# A nanobody against a gammaproteobacterial AAA family ATPase

Target, an AAA family ATPase from Gammaproteobacteria: MKTAFLTVLFNDVWYMMDSEMACKRRYTDLTMIIRPDFRELPLYDFILEFKYLKLTEVKLSGAEVKKLSLKKLKALEPVKEKLAEAKQQLLDYQTCLEEECHEVLKLQLISVVAVGFDRVVWQKVLKQ

Starting nanobody, numbered sequentially along the chain: QVQLQESGGGLEQAGDSLRLSCAASGLTDGLQVDGWFRQAPGKEREFVAYIFSDDGSTYYTNSVKGRFTISRDNAKNTVYLQMNSLKPEDTAVYYCARLVIYFSPRGVRAEIYWGQGTQVTVSS

The predicted pose of the binder on its target:
């Protein structure tokens, strides 16, 4: 079964997905994942926020980043800062959508931080 | 590639219990959501329960809350549905499913995998 991406709950796109640029990796991205075979139930849609860090920003080589455990990678200060930025943006998106719909939405929010082309960390965002 | 195989279906009487298993093969690296769906004859497939791999949180459709329990054995890569206090309206083909969200520095991909189904029949 194939999977497809969909726009957020509103017909209007609140954010544009940015395509990756050659030689530069600055972007913010928002991706919705379709709920195959879940559509008639109060199920989650997924909203993702991507952040990038250059290897120079973590002051590590690609080889060093690849060796780190996921726990240690998430503990790096630049990574924690980007996860926190993504979390806040996701919570703001959720609040905006809920104000437009005048209801509480069941959304799964996921912060994603890429470190160079070498590693990625992700984290579910819990509203509270 | 992920392959799913259900087992444990059968014929039961109302009030009885039954446990379904869904054995998965193949390795995944990402966020997994495992679930059970069911389809009665002539009806659309409906959600029953799901469980998240990362924190074990669960969600159930209202008609099974308090009666059914979804669980996961990570060592065996197997998901279970414990069905207690069965009712005739629980009669259906039960399917397990796995949604995997793959993360990479270049983007996200999501895939859903389905088992072949196992019949559960509950007589009054």

All structures and binding outcomes here are computed predictions, not measurements.

## CDR2 and CDR3

The first variant changes the nanobody by Asp55Ser, Arg106Tyr and Arg109Tyr, and is predicted to be severely damaging. In the starting design, Asp55 forms a salt bridge with target Lys124, Arg106 rests on target Phe117, and Arg109 has no stable partner. Serine cannot supply that charge, but the variant has no reliable pose to show what goes wrong.

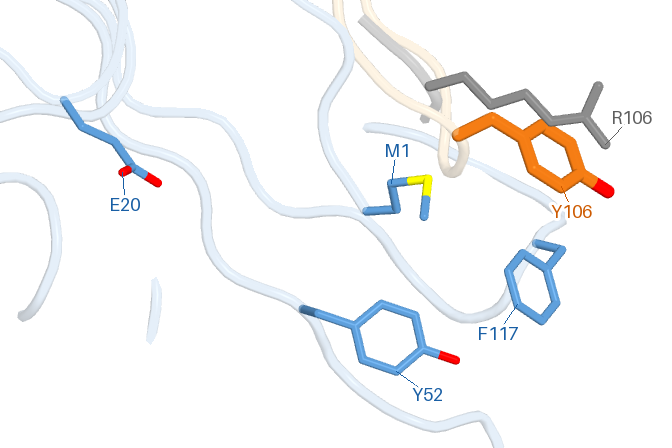
Arg106Tyr near target Glu20, Tyr52 and Phe117, with the old side chain in gray, the new one in orange and target residues in blue. Dashes in these pictures mark polar contacts in a single prediction; the text follows the consensus of the predictions, so the two can differ.

Asp55Lys, Tyr59Phe and Val108Ile together are predicted to weaken binding greatly. Previously, Tyr59 lay against target Pro42 and Lys106, and Val108 against target Leu48 and Phe50. The new complex cannot be modelled with confidence. Repulsion between Lys55 and target Lys124 is one possible cause.

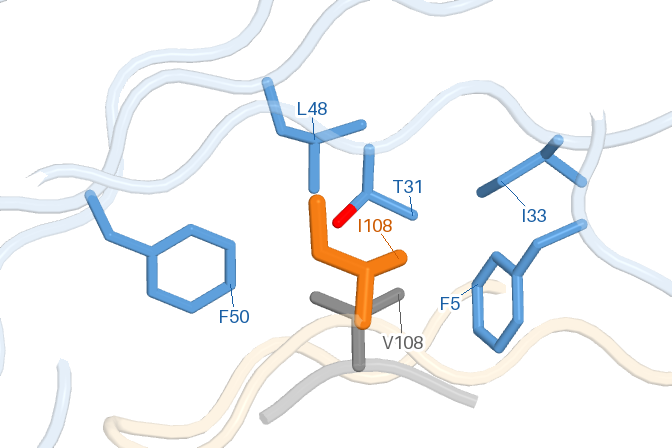
Val108Ile, overlaid on the earlier pose, near target Leu48 and Phe50.

## CDR1 and CDR3 along the target's strands

Combining Leu31Tyr, Ser104Tyr and Ala110Pro is predicted to be advantageous, and this variant becomes the current lead. In CDR1, Leu31 reached only target Trp122. Tyr31 adds target Phe46 and Gln108, with a hydrogen bond to the latter, as suits an aromatic ring with a polar tip. In CDR3, Pro110 meets target Met17 and Met32 where alanine had no steady contact, while Tyr104 remains as peripheral as serine. The pose also shifts, moving Leu99 from target Phe46 to Tyr15, so no single mutation can take the credit.

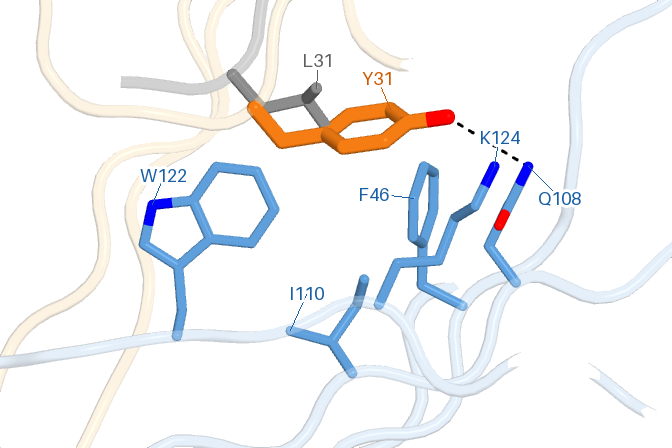
Leu31Tyr among target Phe46, Gln108, Ile110 and Trp122.

The set Tyr31His, Leu99Ile, Phe103Ile and Arg106Gly is far inferior by the score, with no dependable pose. In the current lead, Leu99 contacts target Tyr15, Arg106 only grazes the surface, and Phe103 sits among target Leu48, Ile110, Val112 and Trp122. Shrinking both Tyr31 and Phe103 may leave the hydrophobic strands poorly covered.

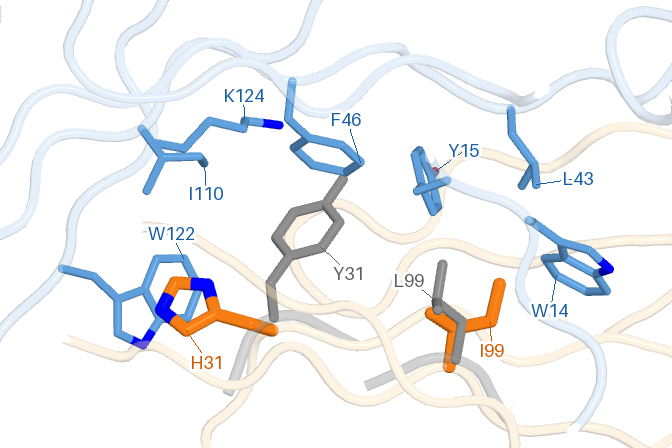
Tyr31His and Leu99Ile, overlaid on the earlier pose, near target Tyr15, Phe46 and Trp122.

Asp54Asn, Tyr59Phe, Phe103Tyr and Arg106Leu are predicted to be highly damaging as a group. Asparagine removes the charge that paired Asp54 with target Lys124, and tyrosine brings a hydroxyl to Phe103's nonpolar site. Either could matter, but the modelled placement is too uncertain to tell.

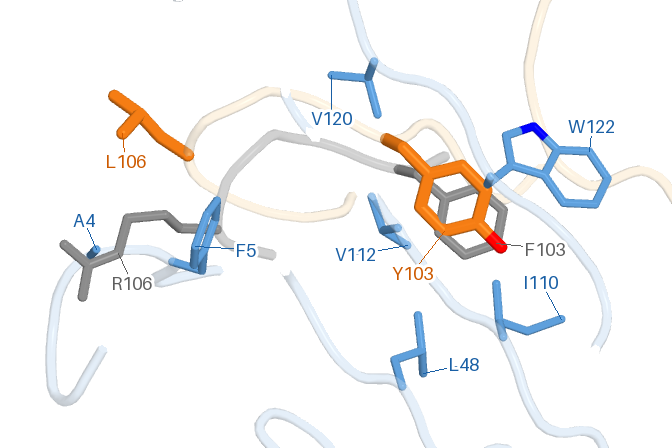
Phe103Tyr and Arg106Leu near target Leu48, Ile110, Val112 and Trp122.

Gly30Tyr alone is predicted to be tolerated, leaving the score about level, and is not kept. Glycine and tyrosine both just brush target Trp122, so the added ring appears to find little to bury.

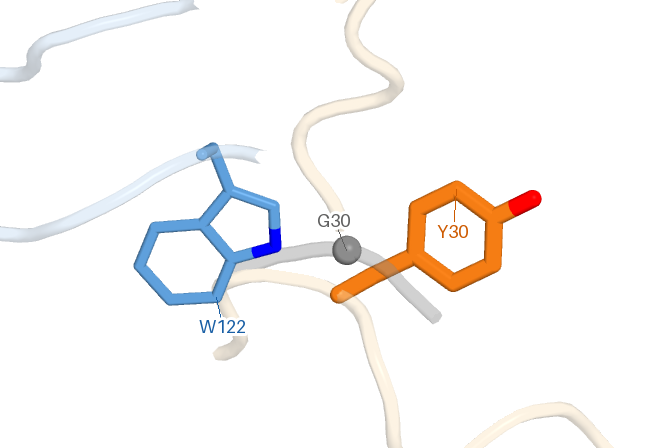
Gly30Tyr beside target Trp122.

## CDR3 and the region around target Trp14

With Ser53Ala, Leu99Phe, Gly107Trp and Ile112Tyr, the design is superior by the score and becomes the current lead. Phe99 keeps leucine's contact with target Tyr15 and adds Phe46. Trp107 covers target Met17 and Leu30, whereas glycine only skimmed Phe50. Tyr112 extends isoleucine's contact with target Trp14 to Asp12 and Val13, hydrogen bonding to Asp12. Position 53 has no steady contact before or after. The larger rings plausibly bury more surface, though their contributions are not separated.

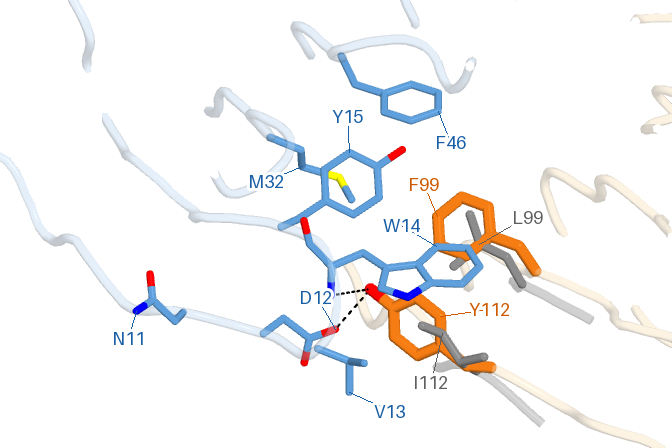
Ile112Tyr and Leu99Phe near target Asp12, Trp14, Tyr15 and Phe46.

For Tyr31Pro, Phe99Tyr and Tyr104Ile, the prediction is much weaker binding, and no credible pose emerges. Tyr104 was marginal and Phe99 lay between target Tyr15 and Phe46. Proline can reproduce neither Tyr31's hydrogen bond nor its reach, which now includes target Ile110, and may also distort CDR1.

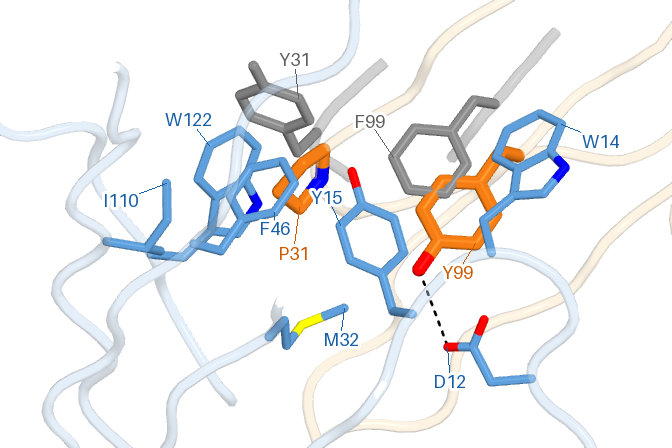
Tyr31Pro and Phe99Tyr near target Tyr15, Phe46, Ile110 and Trp122.

A variant carrying Tyr31Phe, Trp107Gly, Val108Ala and Tyr112Leu scores as markedly inferior. Phe31 keeps the packing but loses the hydrogen bond to target Gln108. Gly107 gives up target Met17 and Leu30, Ala108 only lightly touches target Leu30 and Phe50 where valine packed, and Leu112 retains just target Trp14. These losses cannot be weighed individually here.

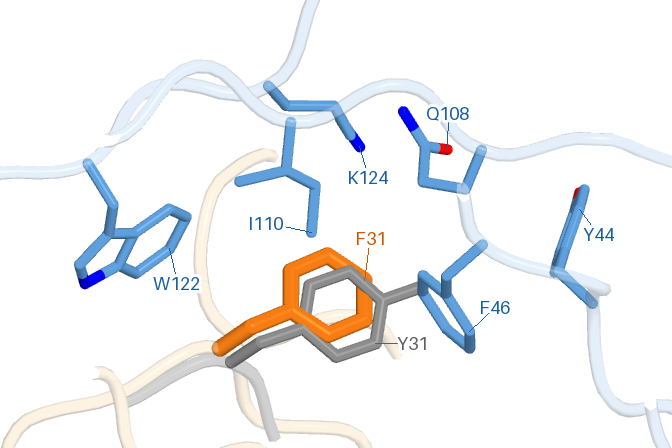
Tyr31Phe near target Phe46, Gln108 and Trp122.

Tyr50Leu, Phe99Gln and Pro110His are jointly predicted to weaken binding. Leu50 preserves tyrosine's contacts with target Pro42 and Leu43. Gln99 trades packing on target Tyr15 and Phe46 for a hydrogen bond to Tyr15. His110 hydrogen bonds to target Asp12 and meets Tyr15, but leaves both methionines that proline covered. The new polar bonds seem not to repay the lost hydrophobic contact.

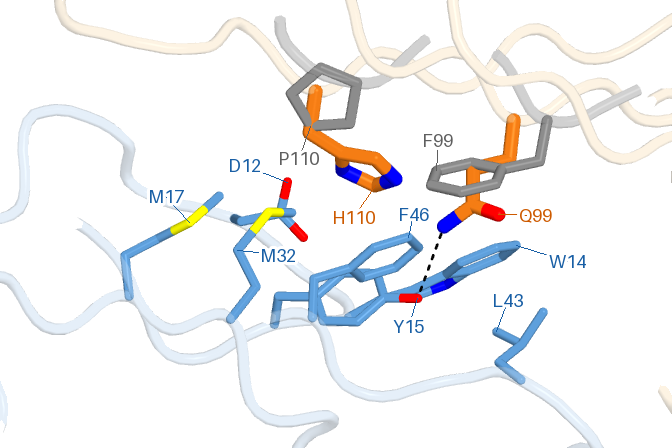
Pro110His and Phe99Gln near target Asp12, Tyr15, Met17, Met32 and Phe46.

## The hydrophobic face and its edges

On its own, Tyr31Asn is predicted to be severely damaging, and the pose becomes unreliable. Asparagine can form hydrogen bonds but is probably too short and polar to replace a ring spanning target Phe46, Gln108, Ile110 and Trp122.

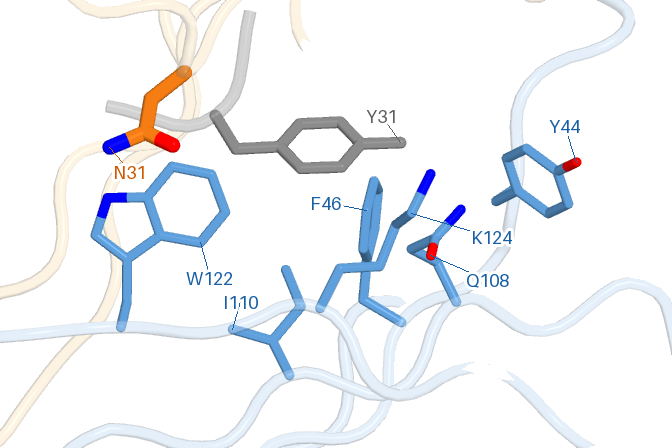
Tyr31Asn, overlaid on the earlier pose, near target Phe46, Gln108, Ile110 and Trp122.

The single mutation Val108Ala is predicted to strengthen binding and joins the current lead. Valine packed against target Leu30 and Phe50, while alanine only brushes these, Met17 and Leu48. The contacts do not explain the gain, though a smaller side chain may ease crowding. The earlier loss in a variant containing Val108Ala therefore probably came from its other mutations.

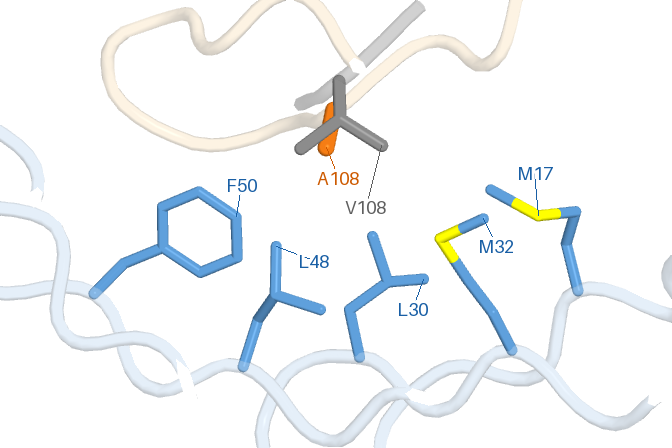
Val108Ala near target Met17, Leu30, Leu48 and Phe50.

Asp29Asn, Tyr59Leu, Phe103Ile and Ala108Asn give a far inferior score and no trustworthy pose. Asp29 was peripheral, but leucine cannot make the hydrogen bond that Tyr59 now forms with target Lys106. The variant also removes the ring at 103 and places an amide beside hydrophobic target residues at 108, so several causes are possible.

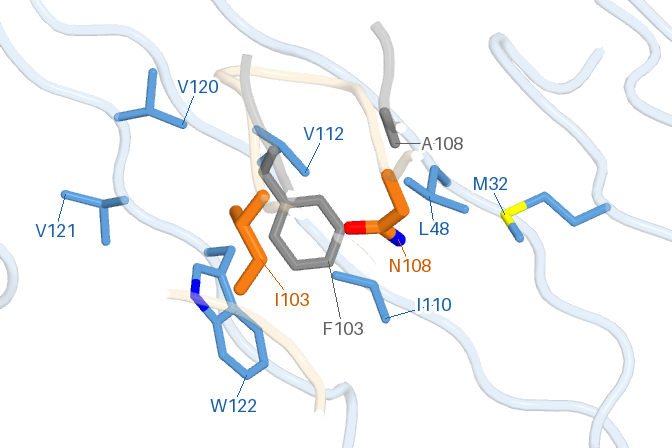
Phe103Ile and Ala108Asn, overlaid on the earlier pose, near target Met32, Leu48, Ile110 and Trp122.

Tyr31Phe, Ala53Trp, Tyr104Ser and Trp107Ser are predicted to weaken binding substantially. Position 53 still finds no steady partner, and position 104 keeps the same faint contacts. The visible losses, and plausible causes, are Tyr31's hydrogen bond to target Gln108 and Trp107's cover of target Met17 and Leu30.

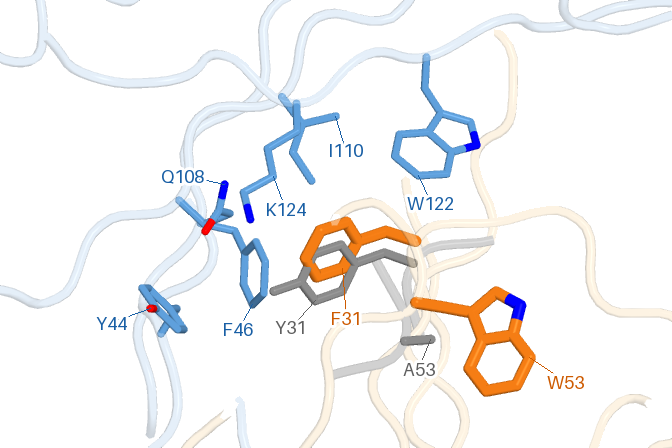
Tyr31Phe and Ala53Trp, with target Phe46, Gln108, Trp122 and Lys124.

Phe99Trp by itself is inferior by the score. Tryptophan retains target Tyr15 and Phe46 and adds Trp14, so lost contacts are not the explanation. The bulkier ring may fit less comfortably.

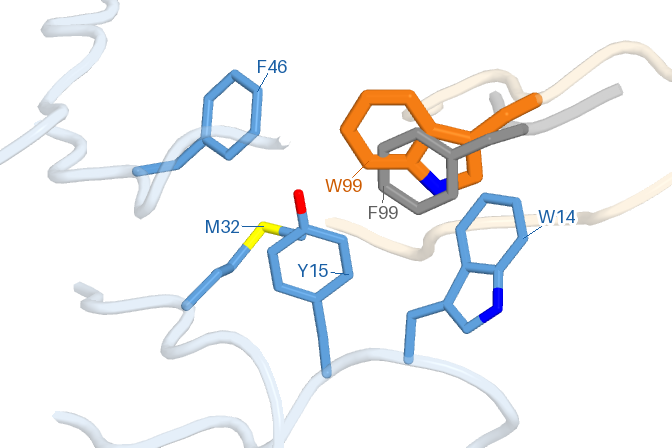
Phe99Trp among target Trp14, Tyr15, Met32 and Phe46.

## The three CDRs across the interface

Val33Ile, Phe52Glu and Tyr112Ile are predicted to be tolerated, with no clear change, and the current lead stays. Ile33 reaches target Tyr44, which valine did not. At 52, packing on target Tyr44 gives way to a hydrogen bond with it and a salt bridge to target Lys124. Ile112 still touches target Trp14 but loses Asp12, Val13 and tyrosine's hydrogen bond, by now made to the Trp14 backbone. Binder Tyr50 also leaves target Leu43. Gains and losses may cancel.

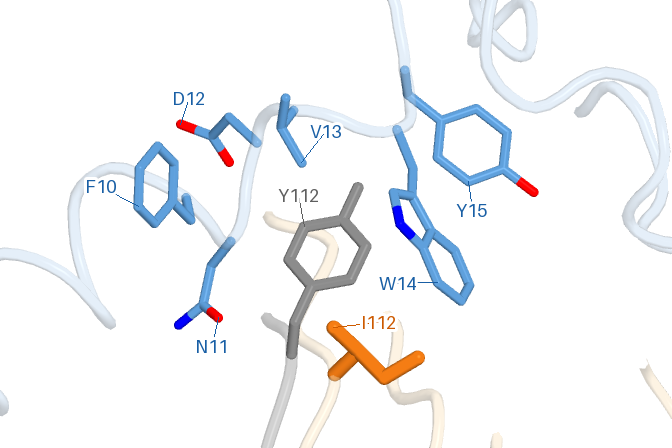
Tyr112Ile near target Asp12, Val13 and Trp14.

Together, Tyr31Phe, Asp34Thr, Phe99Leu and Trp107Ser are predicted to be damaging. Phe31 loses target Gln108, Leu99 leaves target Phe46 and scarcely reaches Tyr15, and Ser107 cannot cover target Met17 and Leu30. Position 34 has no steady contact either way. The thinner packing probably outweighs a new backbone hydrogen bond between binder Asp29 and target Trp122.

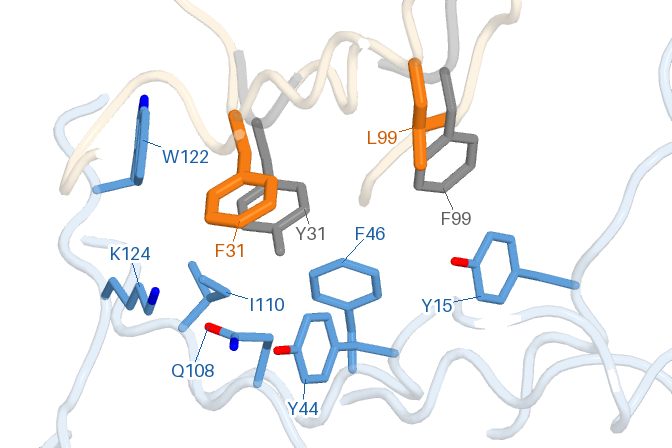
Tyr31Phe and Phe99Leu near target Tyr15, Phe46, Gln108 and Trp122.

A large drop in predicted binding follows Tyr31Glu, Phe52Trp and Phe103Tyr, with no well-defined pose. Trp52 enlarges the ring that lay on target Tyr44. The other two mutations bring a charge and a hydroxyl to the hydrophobic patch around target Ile110 and Trp122, where burying them is likely costly.

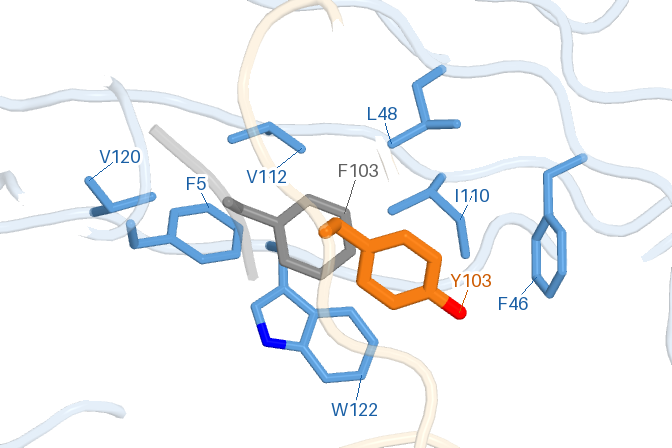
Phe103Tyr near target Leu48, Ile110, Val112 and Trp122.

## What this target asks of a binder

The best design carries Leu31Tyr, Ser53Ala, Leu99Phe, Ser104Tyr, Gly107Trp, Val108Ala, Ala110Pro and Ile112Tyr. It is far superior to the start by the score, and its predicted interface is moderately confident.

Its sequence: QVQLQESGGGLEQAGDSLRLSCAASGLTDGYQVDGWFRQAPGKEREFVAYIFADDGSTYYTNSVKGRFTISRDNAKNTVYLQMNSLKPEDTAVYYCARFVIYFYPRWARPEYYWGQGTQVTVSS

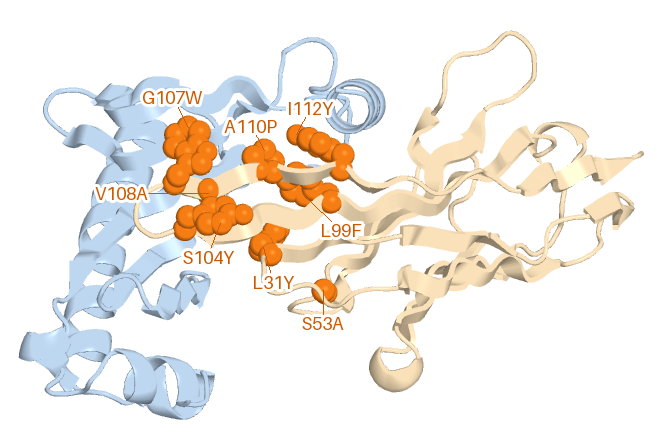
The whole final complex, with the target pale blue, the binder pale orange and side chains that differ from the start as orange spheres.

The predictions favor aromatic cover of the target's hydrophobic strands. Binder Tyr31 spans target Phe46, Ile110 and Trp122 while hydrogen bonding to Gln108. Binder Phe103 covers target Leu48, Ile110, Val112 and Trp122, Phe99 joins target Tyr15 and Phe46, and Trp107 and Pro110 share the patch formed by target Met17, Leu30 and Met32. Every variant replacing Phe103 or Trp107 scores lower, though always with other mutations present.

Around this core, the models favor keeping binder Asp54 and Asp55 opposite target Lys124, and Tyr59 against target Pro42 and Lys106, again on evidence from combined mutations. Framework Phe37 and Trp114 join Tyr112 on target Trp14. Positions 30, 52 and 112 appear more flexible.

Single mutations give the clearest guidance: the predictions prefer alanine to valine at 108, phenylalanine to tryptophan at 99, and tyrosine to asparagine at 31. They argue against exchanging hydrophobic packing on the strands for short polar or charged side chains, and against assuming that more bulk always helps.